User: How does this nanobody sit on its target, a DUF47 domain-containing protein from Brevibacterium?

Target sequence: MRLRRTPQDTQLFARCTELAELIQGCNLVLAELSGIPADARQQAGARMQELTDQADAALGAITRQLRENYITPLDRGDFFALADHLREVCYQLESVSFAMTSQVFDELPAGVPEMLAVLSHQSDQTLRMTRRLQGHYDQWDYVETMDRLHLRAISLSQSIADAVPLSRRGLTYTAASMQLASSFTQASASFKDVGRIAAAIALKES

Starting nanobody: QVQLVESGGGLVQPGRSLRLSCAASGYSISLSGVAWYRQAPGKQRELVASISFLGGTDYADSVKGRFTISRDNGKNTVYLQMNSLKPEDTAVYYCNVLSRDYWGQGTQVTVSS

This is the structural model for those sequences.
């Protein structure tokens, strides 16, 4: 059923999947931040930096393996680009966590749970994509899903921005809310960028 | 200094069970994925099971339903429960911290009549 695989190939894909699992870890921190009091958010957000440090280490392990092996299961540039963009998602989720910890938010703006659900869905599909990647290079369903979810993220971010003047909470609250909305859109866009790399792989391997 | 120590290997008859342990020192595994690999004589090292820091697990098809990976972050240890052992499971078993590429020395498992 599956093509014969080498242990070094399997390890490379397992490390790629670890990056997607770190992305899931980042989403769990965001979910926690949304459910705790404002004065506790900075503490929970600090775990995000540990996750991004691990994402950097995982990219380092992948890069070393690609440099040391002359034969790889995919184009080594595509594999590196995929791993690097997965790591970048972790950094974009860290930016969301930072925006969520603004002291002006006694309560987070309306719409935050819906946006977190979009990011969580993008994360789950990205993990599924990485687990299937060895032997299934043609994942157009993943590419379409990342595009669709990003359009939803844009719409939700616009709804957050539209609601802010109606809150009448002042310029500091307005600025923090706009930064948060922007950080959500950029995080969702980073998942779409992973989808672009998956599309490039599908085109080259077809 | 980081060290991973595998233990729990041995000689067992087919159908029996073993539990392997991988104890880490000098590094906390609480935010790391850990995998078990095995290498049979004359064969390449293969992935057997992995566990993410969130507790998500994955298994090679050849061991699915028979092997269970688990973690105890308080003891800084990962386990591999191996049930219904077959002669094909004979190998040196290694643990690996994926993101840091730390490896243990391995523990021998031999399944033989």
């Amino acid at each position: 059923m599956r093509l014969r695989r080498t242990p070094q190939d399997t390890q490379l894909f397992a490390r790629c999947t670890e990056l997607a699992e770190l992305i899931q870890g980042c989403n769990l921190v965001l979910a926690e931040l949304s459910g705790i009091p404002a004065d506790a958010r900075q503490q929970a957000g600090a775990r995000m930096q540990e996750l991004t440090d691990q994402a950097d280490a995982a990219l380092g392990a992948i890069t070393r393996q690609l440099r040391e092996n002359y034969i790889t299961p995919l184009d080594r540039g595509d594999f590196f680009a995929l791993a690097d963009h997965l790591r970048e998602v972790c950094y974009q989720l860290e930016s969301v966590s930072f925006a969520m910890t603004s002291q002006v938010f006694d309560e987070l703006p309306a719409g935050v749970p819906e946006m977190l659900a979009v990011l969580s869905h993008q994360s789950d599909q990205t993990l599924r994509m990485t687990r299937r990647l060895q032997g299934h290079y043609d994942q157009w369903d993943y590419v379409e899903t990342m595009d669709r979810l990003h359009l939803r993220a844009i719409s939700l971010s616009q709804s957050i921005a539209d609601a802010v003047p109606l809150s009448r909470r002042g310029l500091t609250y307005t600025a923090a809310s706009m930064q948060l909305a922007s950080s959500f859109t950029q995080a969702s866009a980073s998942f779409k960028d992973v989808g672009r790399i998956a599309a490039a792989i599908a085109l080259k391997e077809s | 200094q980081v060290q991973l120590v595998e233990s729990g290997g041995g000689l067992v008859q087919p159908g029996r069970s073993l539990r392997l342990s991988c104890a880490a020192s000098g590094y906390s595994i609480s935010l790391s994925g850990v995998a078990w690999y095995r290498q049979a004589p004359g064969k390449q090292r293969e992935l057997v099971a992995s566990i993410s820091f969130l507790g998500g697990t994955d298994y090679a098809d050849s061991v699915k339903g028979r092997f269970t990976i688990s973690r105890d972050n308080g003891k800084n240890t990962v386990y591999l429960q191996m049930n219904s052992l077959k002669p094909e499971d004979t190998a040196v078993y290694y643990c690996n911290v994926l993101s840091r590429d730390y490896w243990g020395q391995g523990t021998q498992v031999t399944v033989s009549s």

Model: It lies against a helical surface. Numbered sequentially along each chain, CDR1 meets target E18, E50 and Q54; CDR2 covers E21, L22 and Q24; CDR3 reaches R15, E18, Q54, A57 and A58; and the framework rests on T10 and Q11. All structures and binding effects here are computed, and none is measured.

User: Is binding lost with S99A?

Model: No, it's predicted to be preserved. This CDR3 serine hydrogen-bonds to target E18 and Q54. Alanine keeps the backbone bond to E18 and packs against Q54 and A58, so the hydroxyl seems dispensable. Without a gain, the starting design remains the parent.

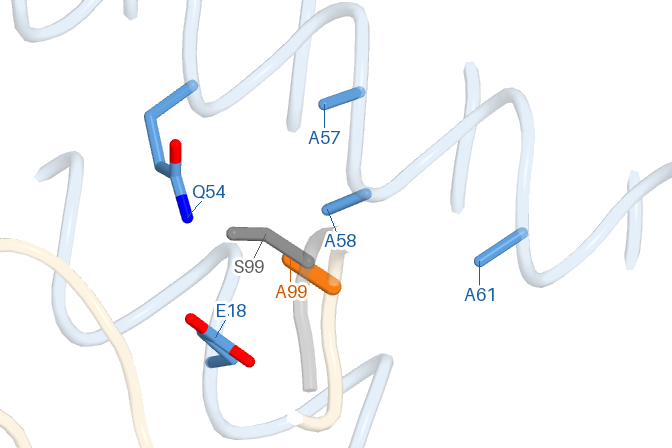
S99A near target E18, Q54 and A58, with the old side chain gray, the new one orange and target residues blue. In every panel, a dashed line is a polar contact in that particular model; only those that persist from model to model count as bonds in the text.

User: Predict the direction in which L31S shifts affinity.

Model: Downward; affinity likely drops. In CDR1, leucine rests against target E50, while the serine variant has no reliable pose. Serine may be too short to supply that packing.

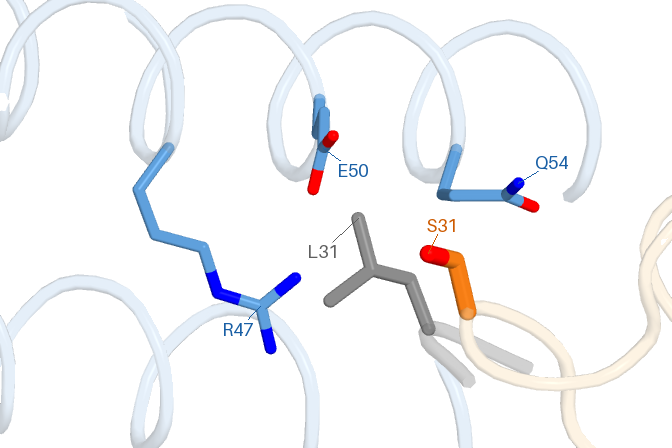
L31S beside target R47, E50 and Q54.

User: If Y27S were the only difference from the parent, would binding remain the same?

Model: No, it's expected to decrease. The CDR1 tyrosine hydrogen-bonds to target Q54, and with serine the placement becomes uncertain. The ring's reach or its support of the loop may matter.

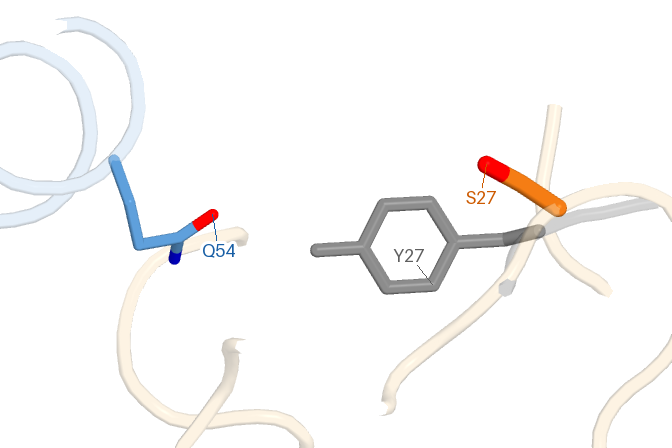
Y27S with target Q54.

User: Does N96Y cost binding?

Model: Yes, predicted binding declines. This asparagine at the base of CDR3 only grazes target Q11. Tyrosine yields no dependable complex, perhaps because a ring needs more room.

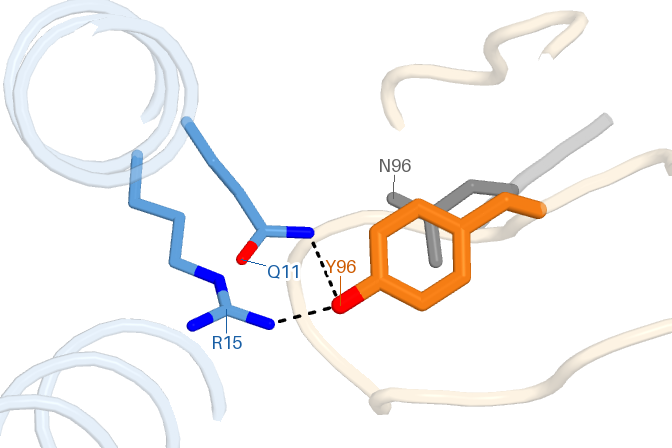
N96Y near target Q11 and R15.

User: Which way do L31E, S52G and S99T together move affinity?

Model: Downward, in the prediction. The parent's L31 and S52 pack against target E50 and E21, and its S99 bonds to E18 and Q54. The variant has no trustworthy pose. Glutamate could repel E50, but no substitution can be singled out.

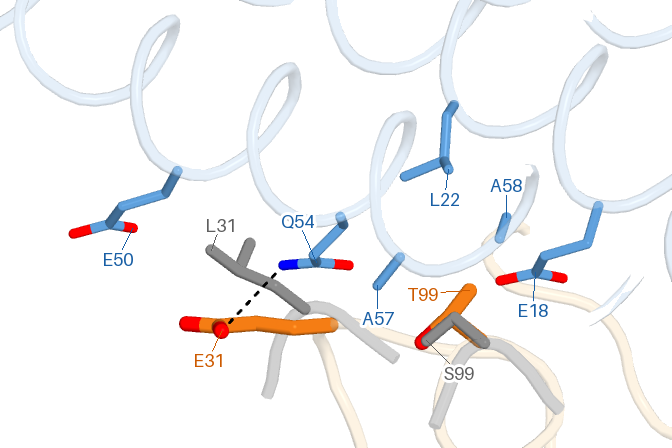
S99T and L31E among target E18, E50, Q54 and A58.

User: Would binding stay the same with S99K alone?

Model: No, it would likely fall sharply. Serine fits among target E18, Q54 and A58, whereas lysine leaves the complex unresolved. Since alanine is tolerated, I infer that the site needs something small, even with an acid nearby.

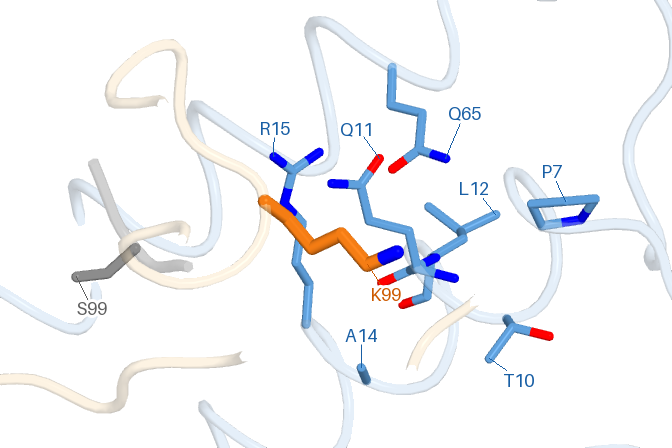
S99K laid onto the parent's pose, with target Q11, A14 and R15.

User: Is binding lost with L98I?

Model: No, it's predicted to improve. In CDR3, leucine offers a backbone hydrogen bond to target R15. Isoleucine keeps it and packs against R15 and E18, while binder D101 gains a salt bridge to R64. Branching near the backbone may suit the aliphatic stems of those charged residues. This variant becomes the parent.

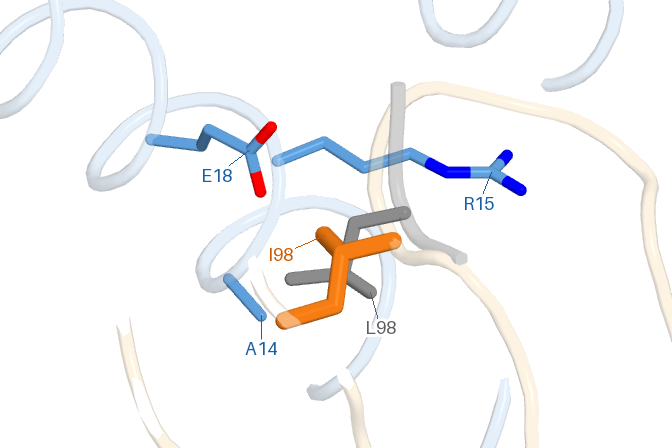
L98I beside target A14, R15 and E18.

User: Predict how G33S, S99A and R100Y together shift affinity.

Model: Upward; affinity likely rises greatly. Binder S33 hydrogen-bonds to target E18, where glycine used its backbone. A99 gives up serine's bonds to E18 and Q54, but packs on Q54 and bonds backbone to backbone with A58. Where arginine only rested on A57, Y100 lies across D53, Q54 and A57 and hydrogen-bonds to E50.

Elsewhere, binder S52 gains a bond to target E21, while Y27 loses its bond to Q54 and I98 its bond to R15. The broader tyrosine contact is a plausible contributor, but the credit can't be divided. All three substitutions carry forward.

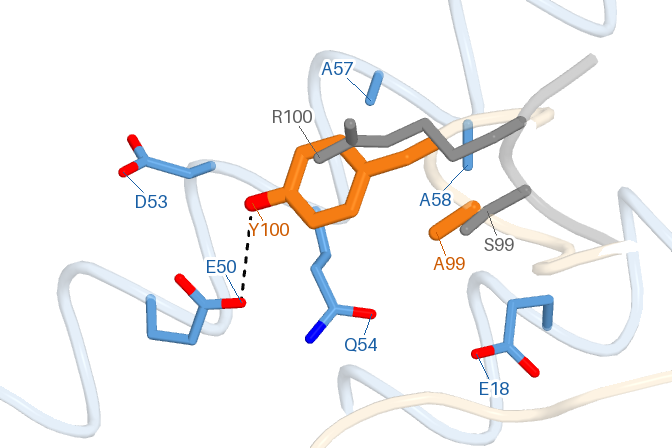
S99A and R100Y with target E50, D53, Q54, A57 and A58.

User: If L31F, I98P and Y100L were the only differences, would binding hold?

Model: No, a large decrease is predicted, with no credible pose. These replace the residues packing against target E50, R15, E18 and the D53 to A57 stretch. Proline could distort CDR3, and leucine can't make tyrosine's bond to E50, but their effects aren't separable.

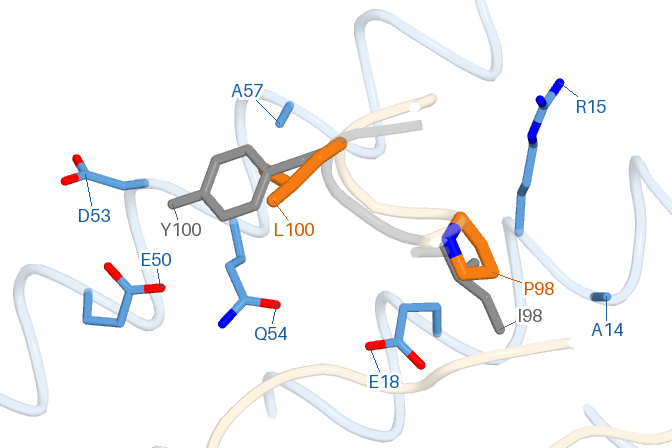
Y100L and I98P laid onto the parent's pose, near target R15, E18, E50 and Q54.

User: Does binding suffer with G56N?

Model: No, the prediction is a gain. This CDR2 glycine has no consistent target contact. Asparagine packs against target E21 and hydrogen-bonds to it, plausibly because an amide donor suits the carboxylate. Binder S52 also packs against E21, and framework Q44 reaches Q8. This is the new parent.

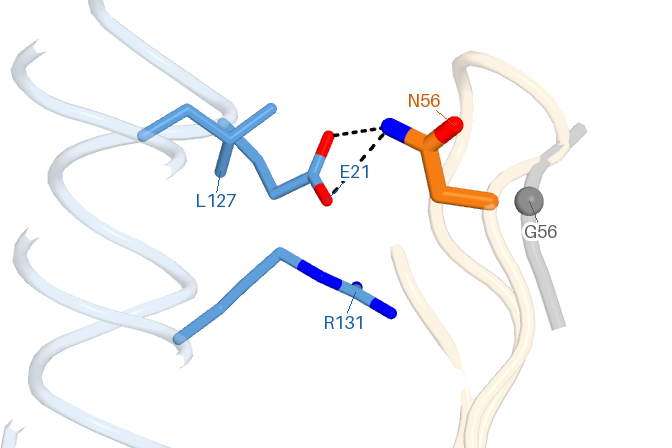
G56N near target E21, L127 and R131.

User: In which direction do S33G, F53Y and I98M take affinity?

Model: Downward; it likely drops steeply. Binder G33 returns to a backbone bond with target E18. Y53 keeps phenylalanine's packing on L22, G25 and L51 but loses E21. M98 trades packing on E18 for A14 and bonds to R15 through its backbone. Framework Q44 also leaves P7 and Q8. With contacts both gained and lost, the cause stays unclear.

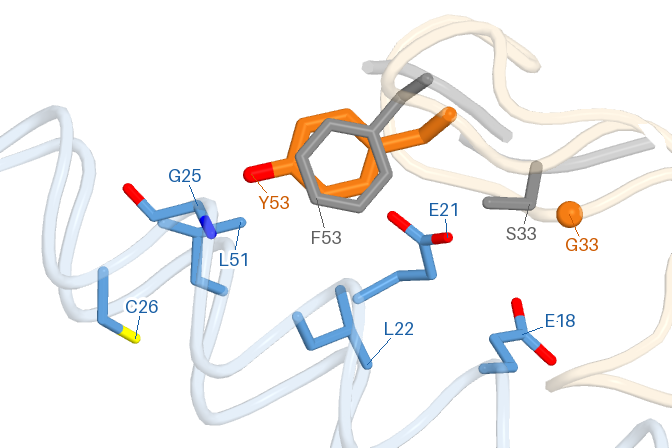
F53Y and S33G among target E18, E21, L22, G25 and L51.

User: Would L54I by itself leave binding unchanged?

Model: No, computed binding decreases. Both side chains at this CDR2 position pack against target Q24 and L28, and binder N56 even adds a bond to Q24. The contacts don't explain the decline.

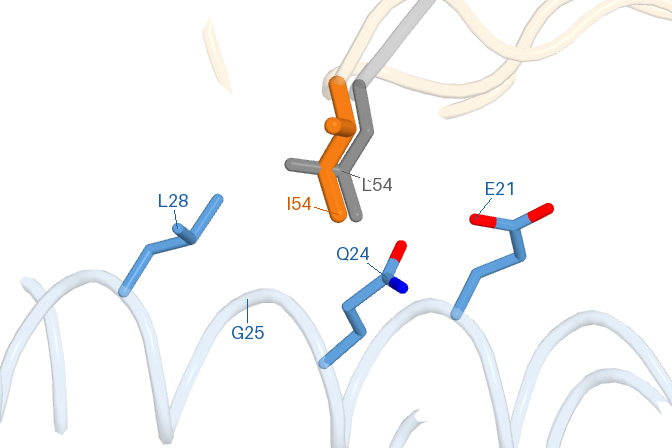
L54I beside target Q24 and L28.

User: Is binding lost with L54Y?

Model: Yes, it's predicted to decline sharply. Tyrosine retains the contacts with target Q24 and L28 and adds packing and a hydrogen bond at E21. However, binder S52 loses its bond to E21, F53 its packing there, and L47 its contact with T10. The ring may displace its neighbors; taken with isoleucine's result, leucine's shape seems to matter.

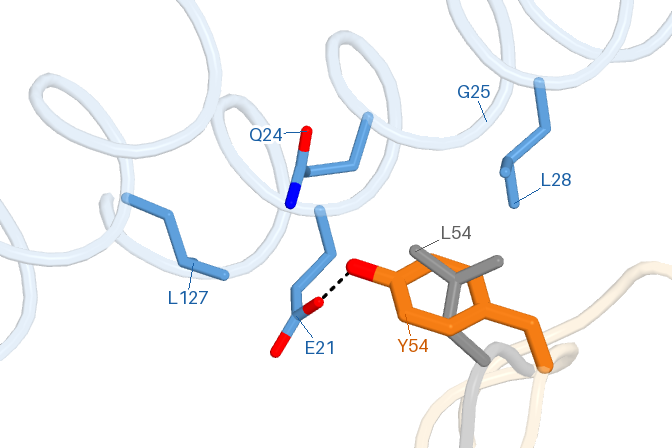
L54Y with target E21, Q24 and L28.

User: Predict the direction in which F53Q shifts affinity.

Model: Downward; a large drop is likely. Phenylalanine packs against target E21, L22, G25 and L51. Glutamine touches L28 instead, and the nanobody adopts a different pose. A polar amide probably can't replace the ring on this mostly nonpolar patch.

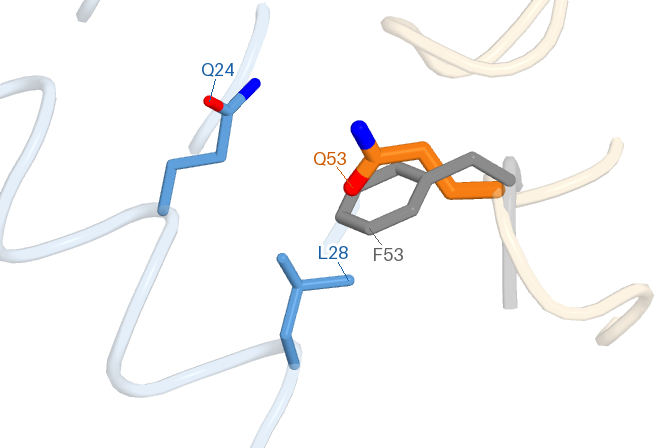
F53Q near target Q24 and L28, with the parent laid onto the variant's pose.

User: With only F53W, I98F and Y100D changed, would binding remain the same?

Model: No, it's expected to decrease greatly, and no convincing pose emerges. Larger rings might crowd the parent's contacts at target L22 and R15, and aspartate would face acidic E50 and D53. Any of these could contribute.

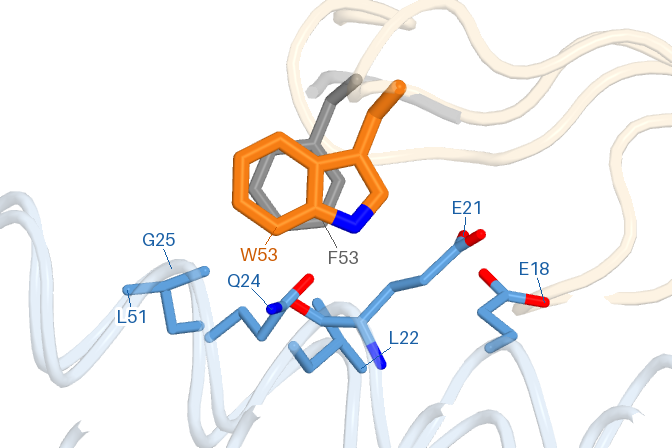
F53W among target E21, L22, G25 and L51.

User: Which design is best overall, and what does this target want?

Model: The best carries G33S, G56N, L98I, S99A and R100Y. Its modelled interface is confident, and its predicted binding is far better than the starting design's.

Final nanobody: QVQLVESGGGLVQPGRSLRLSCAASGYSISLSSVAWYRQAPGKQRELVASISFLGNTDYADSVKGRFTISRDNGKNTVYLQMNSLKPEDTAVYYCNVIAYDYWGQGTQVTVSS

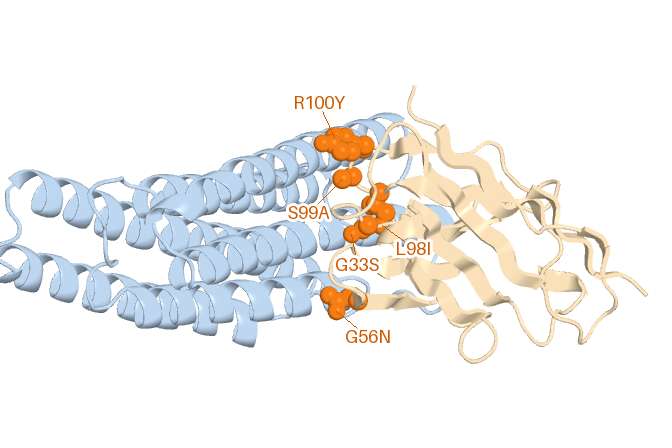
The final complex, with the target pale blue, the binder pale orange and side chains that differ from the start as orange spheres.

The predictions favor closely fitted nonpolar side chains: binder F53 over target L22, G25 and L51, L54 against Q24 and L28, L31 against E50, and I98 along R15 and E18. Around these, they favor neutral hydrogen-bond donors facing the target's acids: N56 and S52 at E21, S33 at E18, and Y100 at E50, although S33 and Y100 improve the design only as part of a group. Position 99 does well with alanine or serine, and D101, never varied, pairs with target R15 and R64.

They disfavor bulky replacements at binder positions 54, 96 and 99, isoleucine at 54, glutamine at 53, and serine at 27 or 31. An added hydrogen bond is not enough to raise predicted affinity, especially when neighboring contacts are lost.